# Variants of a minibinder against bovine interferon beta-2

The target is interferon beta-2 from Bos taurus.

Target sequence: RSYSLLRFQQRRSLALCQKLLRQLPSTPQHCLEARMDFQMPEEMKQAQQFQKEDAILVIYEMLQQIFNILTRDFSSTGWSETIIEDLLEELYEQMNHLEPIQKEIMQKQNSTMGDTTVLHLRKYYFNLVQYLKSKEYNRCAWTVVRVQILRNFSFLTRLTGYLRE

Starting binder sequence: MDKDFRKDFVDFLAELASEFSLAFGENLEKAKELVKKAAEASDEEFLDAVDEFWDLFFKTMSEAAKKQ

Modelled complex:
């Protein structure tokens, strides 16, 4: 299987997702009290320590979590359901491309840096979802989440750099 | 790295700087400088330049939220 082709496909998908996210309207001027202190795991900043298998596990988890977030009630935002559906479709297609490889990695490895990073990411995403719930999915909480998702796309783009032969 | 991808990302960062310009206050010019740095970065430096913008952005927004 060509990891260079997978990297290209994932980066094209992220570019499309980024364009879609950008089209969602934002009026943050009335949201200055919004919480912004959601901490990504430090492992995400130490790019040289990832093997391609670790990156695949982490990318797969991040795509699943972003998908889950975007299925939640965004009605307060005025965001286009069509744009969100296009985002969800693109995320789902990329998860499907990764799933066979992710399953193979999980069957062959019991402990990796990728597994630890996934556990830390689950806490980060749990906190984002709890924040949305605590604000009853209001527009300002979604403004925070939109910015967090863009930052997630930059980390995902970095992770695709580990998909190499 | 695809030039269209980097350009679209840089444009998005520029839009964020504009959308949050009041919250940035005195840091707005530094935010604009970091967007320009990302626009001019090499393929190897691009994502590091984007991370500098994120560091400024989230630090600034957290400080603004604490001031109520």
């Amino acid at each position: 299987r060509s990891y260079s082709l997978l990297r290209f496909q994932q980066r094209r998908s992220l570019a499309l997702c980024q364009k879609l996210l950008r089209q969602l309207p934002s009026t943050p001027q009335h949201c200055l009290e919004a919480r912004m202190d959601f901490q990504m795991p430090e492992e995400m900043k130490q790019a040289q320590q990832f093997q391609k298998e670790d990156a695949i596990l982490v990318i797969y988890e991040m795509l699943q979590q972003i998908f889950n977030i975007l299925t939640r009630d965004f009605s307060s935002t005025g965001w286009s359901e069509t744009i969100i559906e296009d985002l969800l479709e693109e995320l789902y297609e990329q998860m499907n491309h990764l799933e066979p490889i992710q399953k193979e990695i999980m069957q062959k490895q019991n402990s990796t840096m990728g597994d630890t990073t996934v556990l830390h990411l689950r806490k980060y995403y749990f906190n984002l979802v709890q924040y949305l719930k605590s604000k009853e999915y209001n527009r300002c909480a979604w403004t925070v989440v939109r910015v967090q998702i863009l930052r997630n796309f930059s980390f995902l783009t970095r992770l695709t750099g580990y998909l190499r032969e | 790295m695809d030039k269209d991808f980097r350009k679209d990302f840089v444009d998005f960062l520029a839009e964020l700087a504009s959308e949050f310009s009041l919250a940035f206050g005195e840091n707005l010019e530094k935010a604009k400088e970091l967007v320009k740095k990302a626009a001019e970065a090499s393929d190897e430096e691009f994502l590091d330049a984007v991370d500098e913008f994120w560091d400024l952005f989230f630090k600034t927004m957290s400080e603004a939220a604490k001031k109520q």

All structures and effects on binding described here are computed, so they are plausible estimates rather than measurements.

## 1. F5L/W54F

The F5L/W54F candidate ranks lower than the starting design, which remains the template. In binder helix 1, Phe5 lies against target Ala15, Gln18 and Thr157, whereas leucine reaches only Ala15. In helix 3, Phe54 preserves tryptophan's packing but cannot donate its hydrogen bond to target Ser154. Either mutation could be responsible.

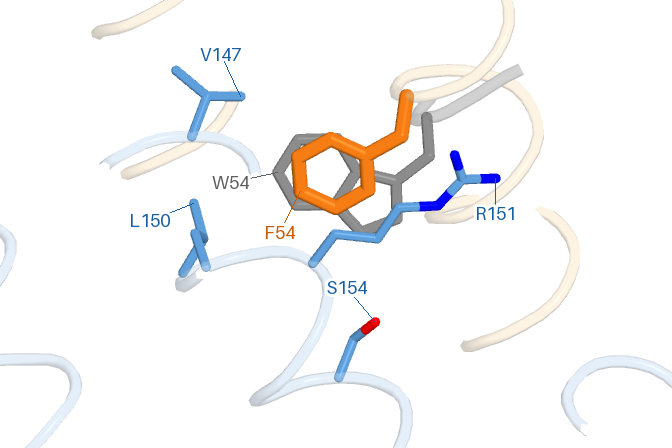
W54F with target Val147, Leu150, Arg151 and Ser154, showing the old side chain in gray, the new in orange and target residues in blue. These views use one predicted model apiece and draw its polar contacts as dashes; only those that persist from model to model count as bonds in the text.

## 2. D8W/E15Q

D8W/E15Q is strongly disfavored by the calculation. It removes two helix 1 carboxylates that form salt bridges with target Lys19 and Arg22. Lost charge or tryptophan's bulk may be to blame, but the binder cannot be placed reliably, so its new contacts are unknown.

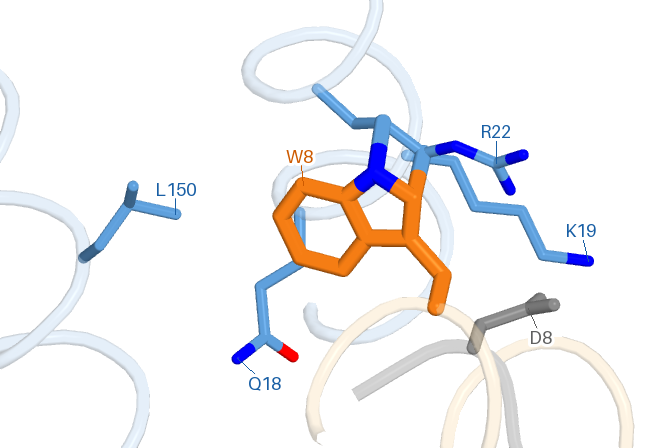
D8W with target Gln18, Lys19, Arg22 and Leu150.

## 3. F12L/D51Q

F12L/D51Q is predicted to be harmless but brings no gain, so the template stays. Binder Leu12 still touches target Arg22 and Leu150, exchanging Leu21 and Arg146 for Gln18. Binder Gln51 gives up a salt bridge to target Arg158 and rests against Phe155. Neither original side chain appears essential.

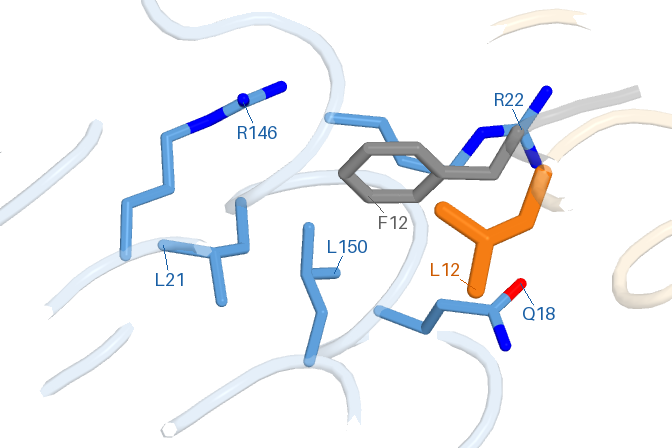
F12L beside target Gln18, Leu21, Arg22, Arg146 and Leu150.

## 4. F12T/S62N

F12T/S62N slightly outperforms the template in silico and replaces it. Binder Thr12 sacrifices most of the ring's packing, but retains target Leu150 and hydrogen-bonds to Gln18 and Arg22. Its methyl and hydroxyl groups plausibly suit this partly polar patch. Binder position 62, in helix 3, only grazes the target before and after, though its contribution cannot be separated.

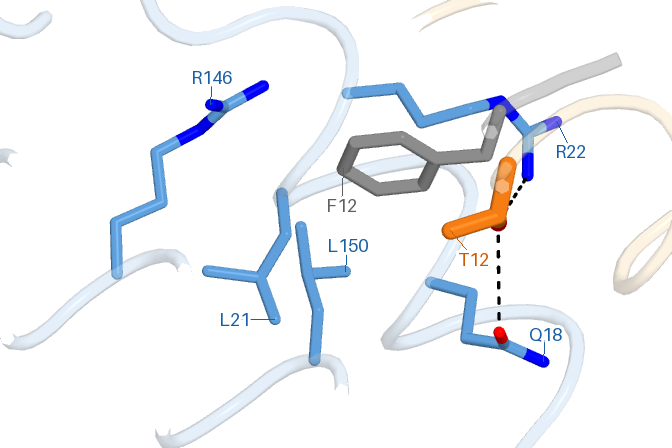
F12T beside target Gln18, Leu21, Arg22, Arg146 and Leu150.

## 5. D8A

With D8A, the modelled interaction gets slightly stronger, and the mutation joins the template. Alanine loses aspartate's contact with target Lys19 and its salt bridge to Arg22, while keeping the Ala15 contact and a backbone hydrogen bond to Arg22. A small side chain may fit here without the cost of stripping water from a carboxylate.

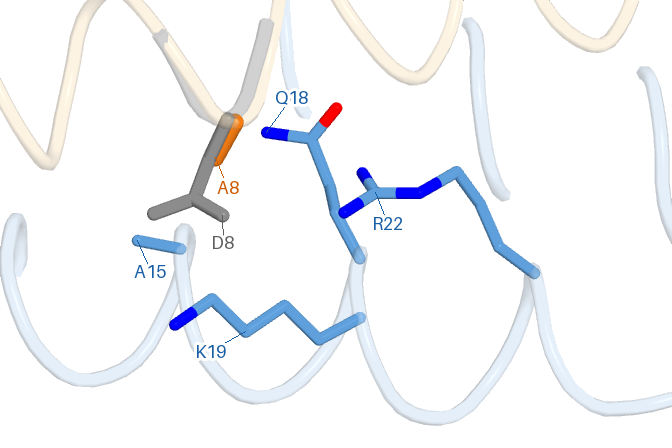
D8A with target Ala15, Gln18, Lys19 and Arg22.

## 6. W54H

W54H is predicted to be harmful and is dropped. Histidine stays against target Leu150 and Arg151 but loses Val147 and the hydrogen bond to Ser154. Its smaller, more polar ring probably covers this largely nonpolar surface less well.

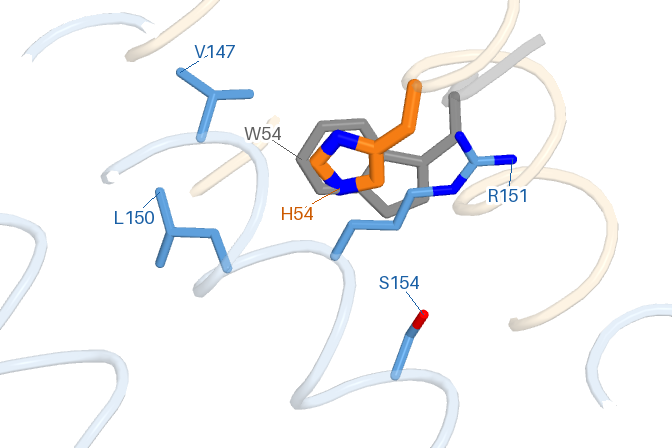
W54H with target Val147, Leu150, Arg151 and Ser154.

## 7. D4E/F5L

The D4E/F5L candidate ranks higher and becomes the template. Binder Leu5 keeps target Arg11 and trades Thr157 for Leu14 and Ala15, natural partners for an aliphatic side chain. Binder Glu4 brushes target Ala15, where aspartate had no lasting contact. Neither mutation is isolated, but F5L also appears in candidate 1, so the accompanying residues evidently matter.

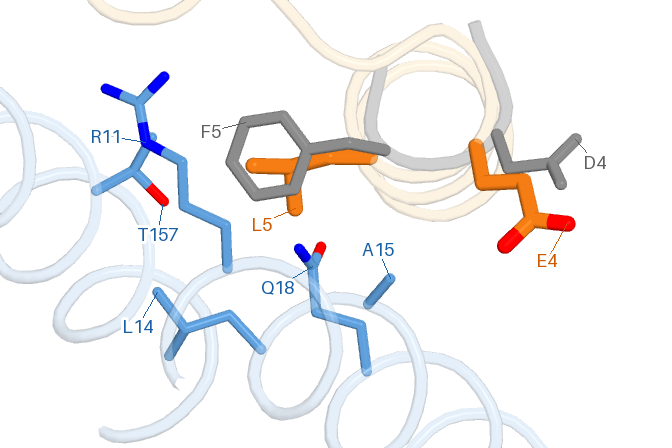
D4E/F5L with target Arg11, Leu14, Ala15, Gln18 and Thr157.

## 8. W54Y

W54Y ranks about level with the template and is not adopted. Tyrosine lies against target Leu150 and Arg151, as tryptophan does, but makes no hydrogen bond to Ser154. That bond thus seems dispensable when a large aromatic ring covers the site.

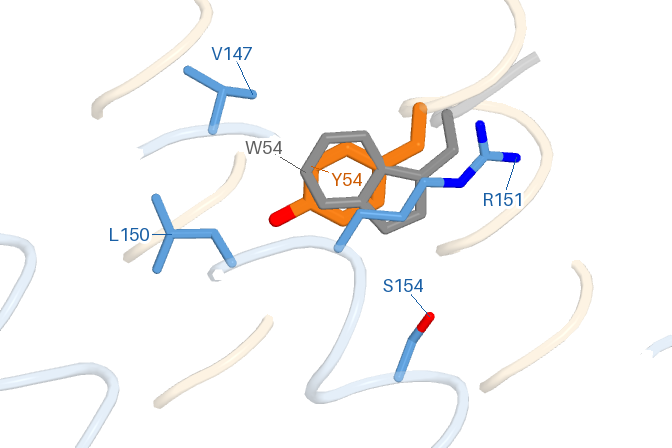
W54Y with target Val147, Leu150, Arg151 and Ser154.

## 9. E15W

The calculation is indifferent to E15W, and the template stands. Binder Glu15 forms salt bridges with target Arg22 and Arg146, whereas tryptophan leans on both arginines and on Leu150. The added packing may offset the lost charge pairing.

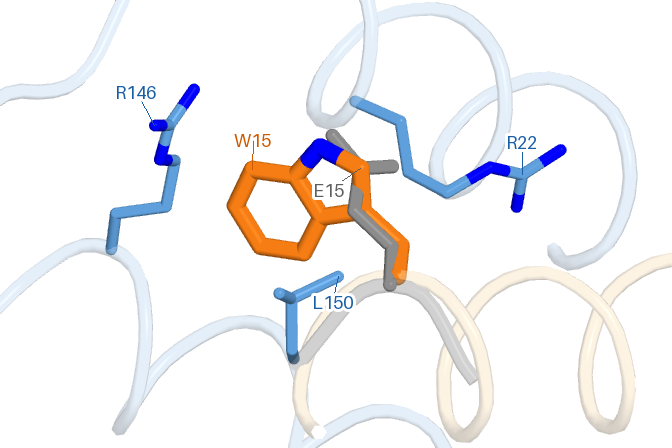
E15W beside target Arg22, Arg146 and Leu150.

## 10. D11E/N62S

D11E/N62S leaves the modelled interaction about as strong as before and is set aside. The longer acid at binder position 11 preserves both packing and a salt bridge with target Arg22. Returning binder position 62 to serine removes only glancing contacts with target Met36 and Asp37.

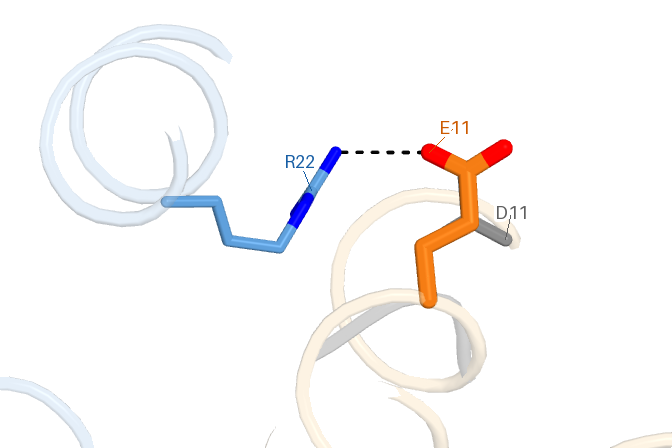
D11E beside target Arg22.

## 11. F20M/N62K

F20M/N62K underperforms in silico. Phe20, in binder helix 1, spans target Pro28, Met36 and Val147, while methionine reaches only Pro28 and Gln29. Binder Lys62 finds no stable partner, and binder Phe58 loses target Met36. A loosened hydrophobic cluster is a likely cause, although the lysine may contribute.

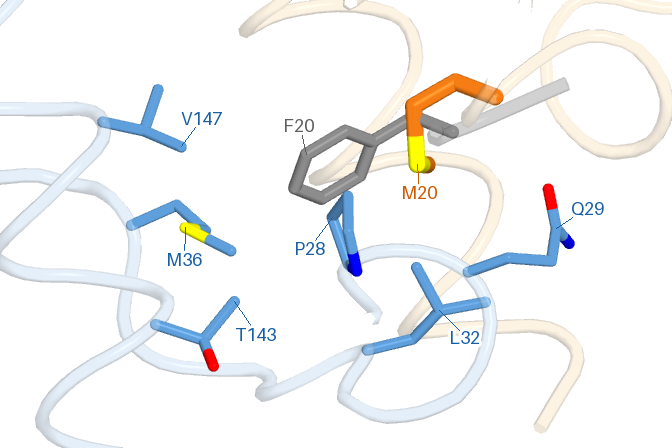
F20M with target Pro28, Gln29, Leu32, Met36, Thr143 and Val147.

## 12. F9T/L47D

F9T/L47D is predicted to be neutral and is not carried forward. Binder Phe9 packs against target Gln18, Phe153, Ser154 and Thr157, whereas threonine offers only a hydrogen bond to Gln18. In helix 3, binder Asp47 loses leucine's contact with target Thr157 but adds a salt bridge to Arg158. A gain at one site may mask a loss at the other.

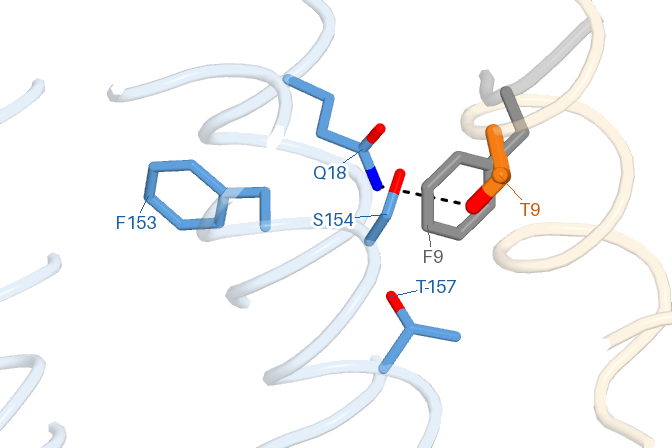
F9T with target Gln18, Phe153, Ser154 and Thr157.

## 13. E15S/E44D

With E15S/E44D the ranking hardly moves, so the template is retained. Binder Ser15 only skims target Arg22, and the salt bridges to Arg22 and Arg146 vanish. Neither acid at binder position 44 engages the target consistently. As in candidate 9, the charge at position 15 seems expendable, perhaps because binder Asp11 and Glu19 pair with the same arginines.

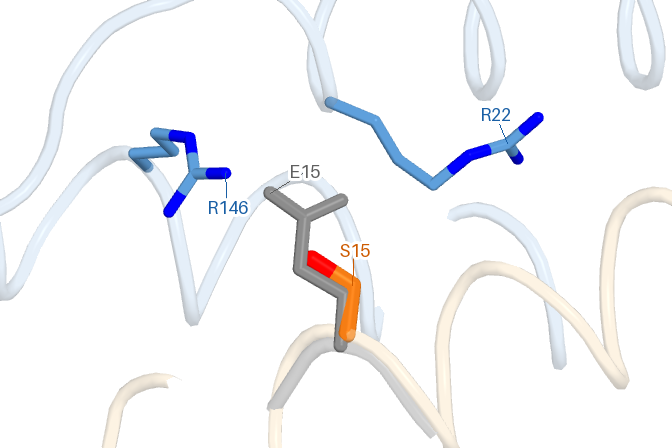
E15S beside target Arg22 and Arg146.

## 14. F9Q/Q68A

The modelled interaction gets weaker with F9Q/Q68A. Binder Gln9 hydrogen-bonds to target Gln18 and Ser154 but lacks the ring's contacts with Phe153 and Thr157. At the binder's C-terminus, Ala68 still touches target Glu33. Lost aromatic packing may explain the decline, here without the possible compensation from binder Asp47 in candidate 12, but Q68A cannot be excluded.

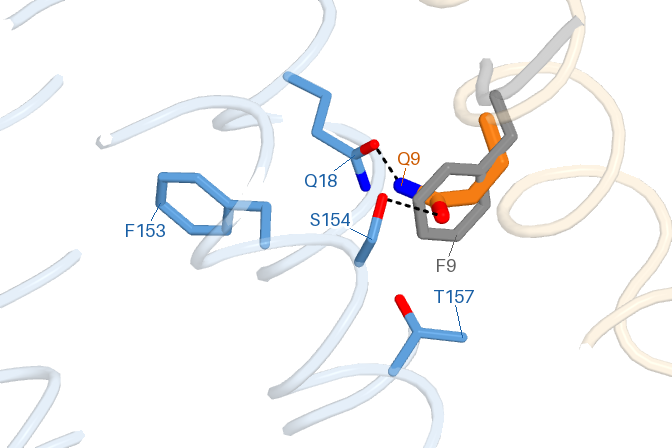
F9Q with target Gln18, Phe153, Ser154 and Thr157.

## 15. L47Y/F58I

L47Y/F58I ranks far lower than the template. Phe58, in binder helix 3, nestles among target Met36, Val147 and Arg151, while isoleucine makes only faint contact with Arg35, Asp37, Gln148 and Arg151. Binder Tyr47 still touches target Arg158 but loses the backbone hydrogen bond to it and the contact with Thr157. The shorter, branched isoleucine probably underfills its site, though both mutations may do damage.

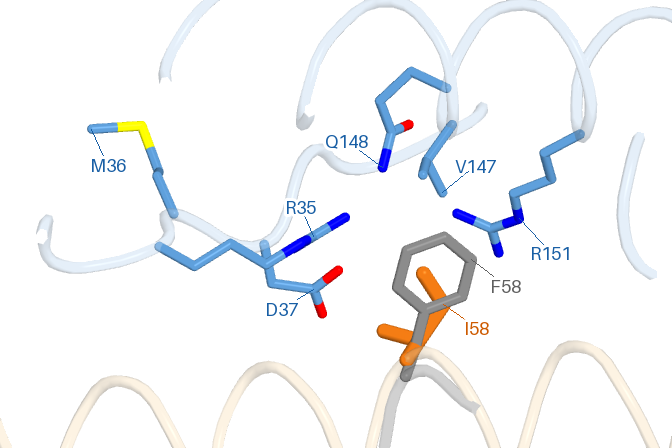
F58I with target Arg35, Met36, Asp37, Val147, Gln148 and Arg151.

## What the target wants from a binder

The best design is candidate 7, which carries D4E/F5L/D8A/F12T/S62N and ranks far higher than the start.

Final binder sequence: MDKELRKAFVDTLAELASEFSLAFGENLEKAKELVKKAAEASDEEFLDAVDEFWDLFFKTMNEAAKKQ

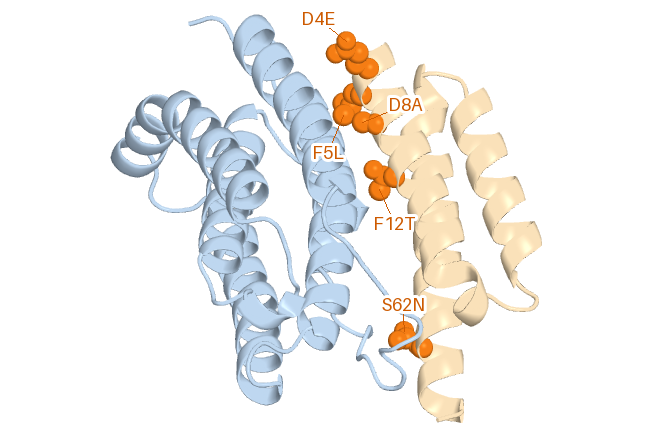
The final complex, with the target in pale blue, the binder in pale orange and side chains that differ from the start as orange spheres.

The predictions favor an aromatic core on binder helices 1 and 3. Binder Phe20 and Phe58 cover target Met36 and Val147, and binder Phe9 covers target Phe153 and Thr157, although the evidence for each comes from paired mutations. At binder position 54, tryptophan or tyrosine suits target Leu150 and Arg151.

Along the target helix from Arg11 to Arg22, the favored combination uses smaller binder residues: aliphatic Leu5, compact Ala8 and hydrogen-bonding Thr12. Binder acids pair with target Arg22, Arg146 and Arg158, but those at positions 15 and 51 appear replaceable.

The calculations argue against histidine at binder position 54 and, less directly, against removing the rings at 20 and 58, placing glutamine at 9, or combining tryptophan at 8 with glutamine at 15.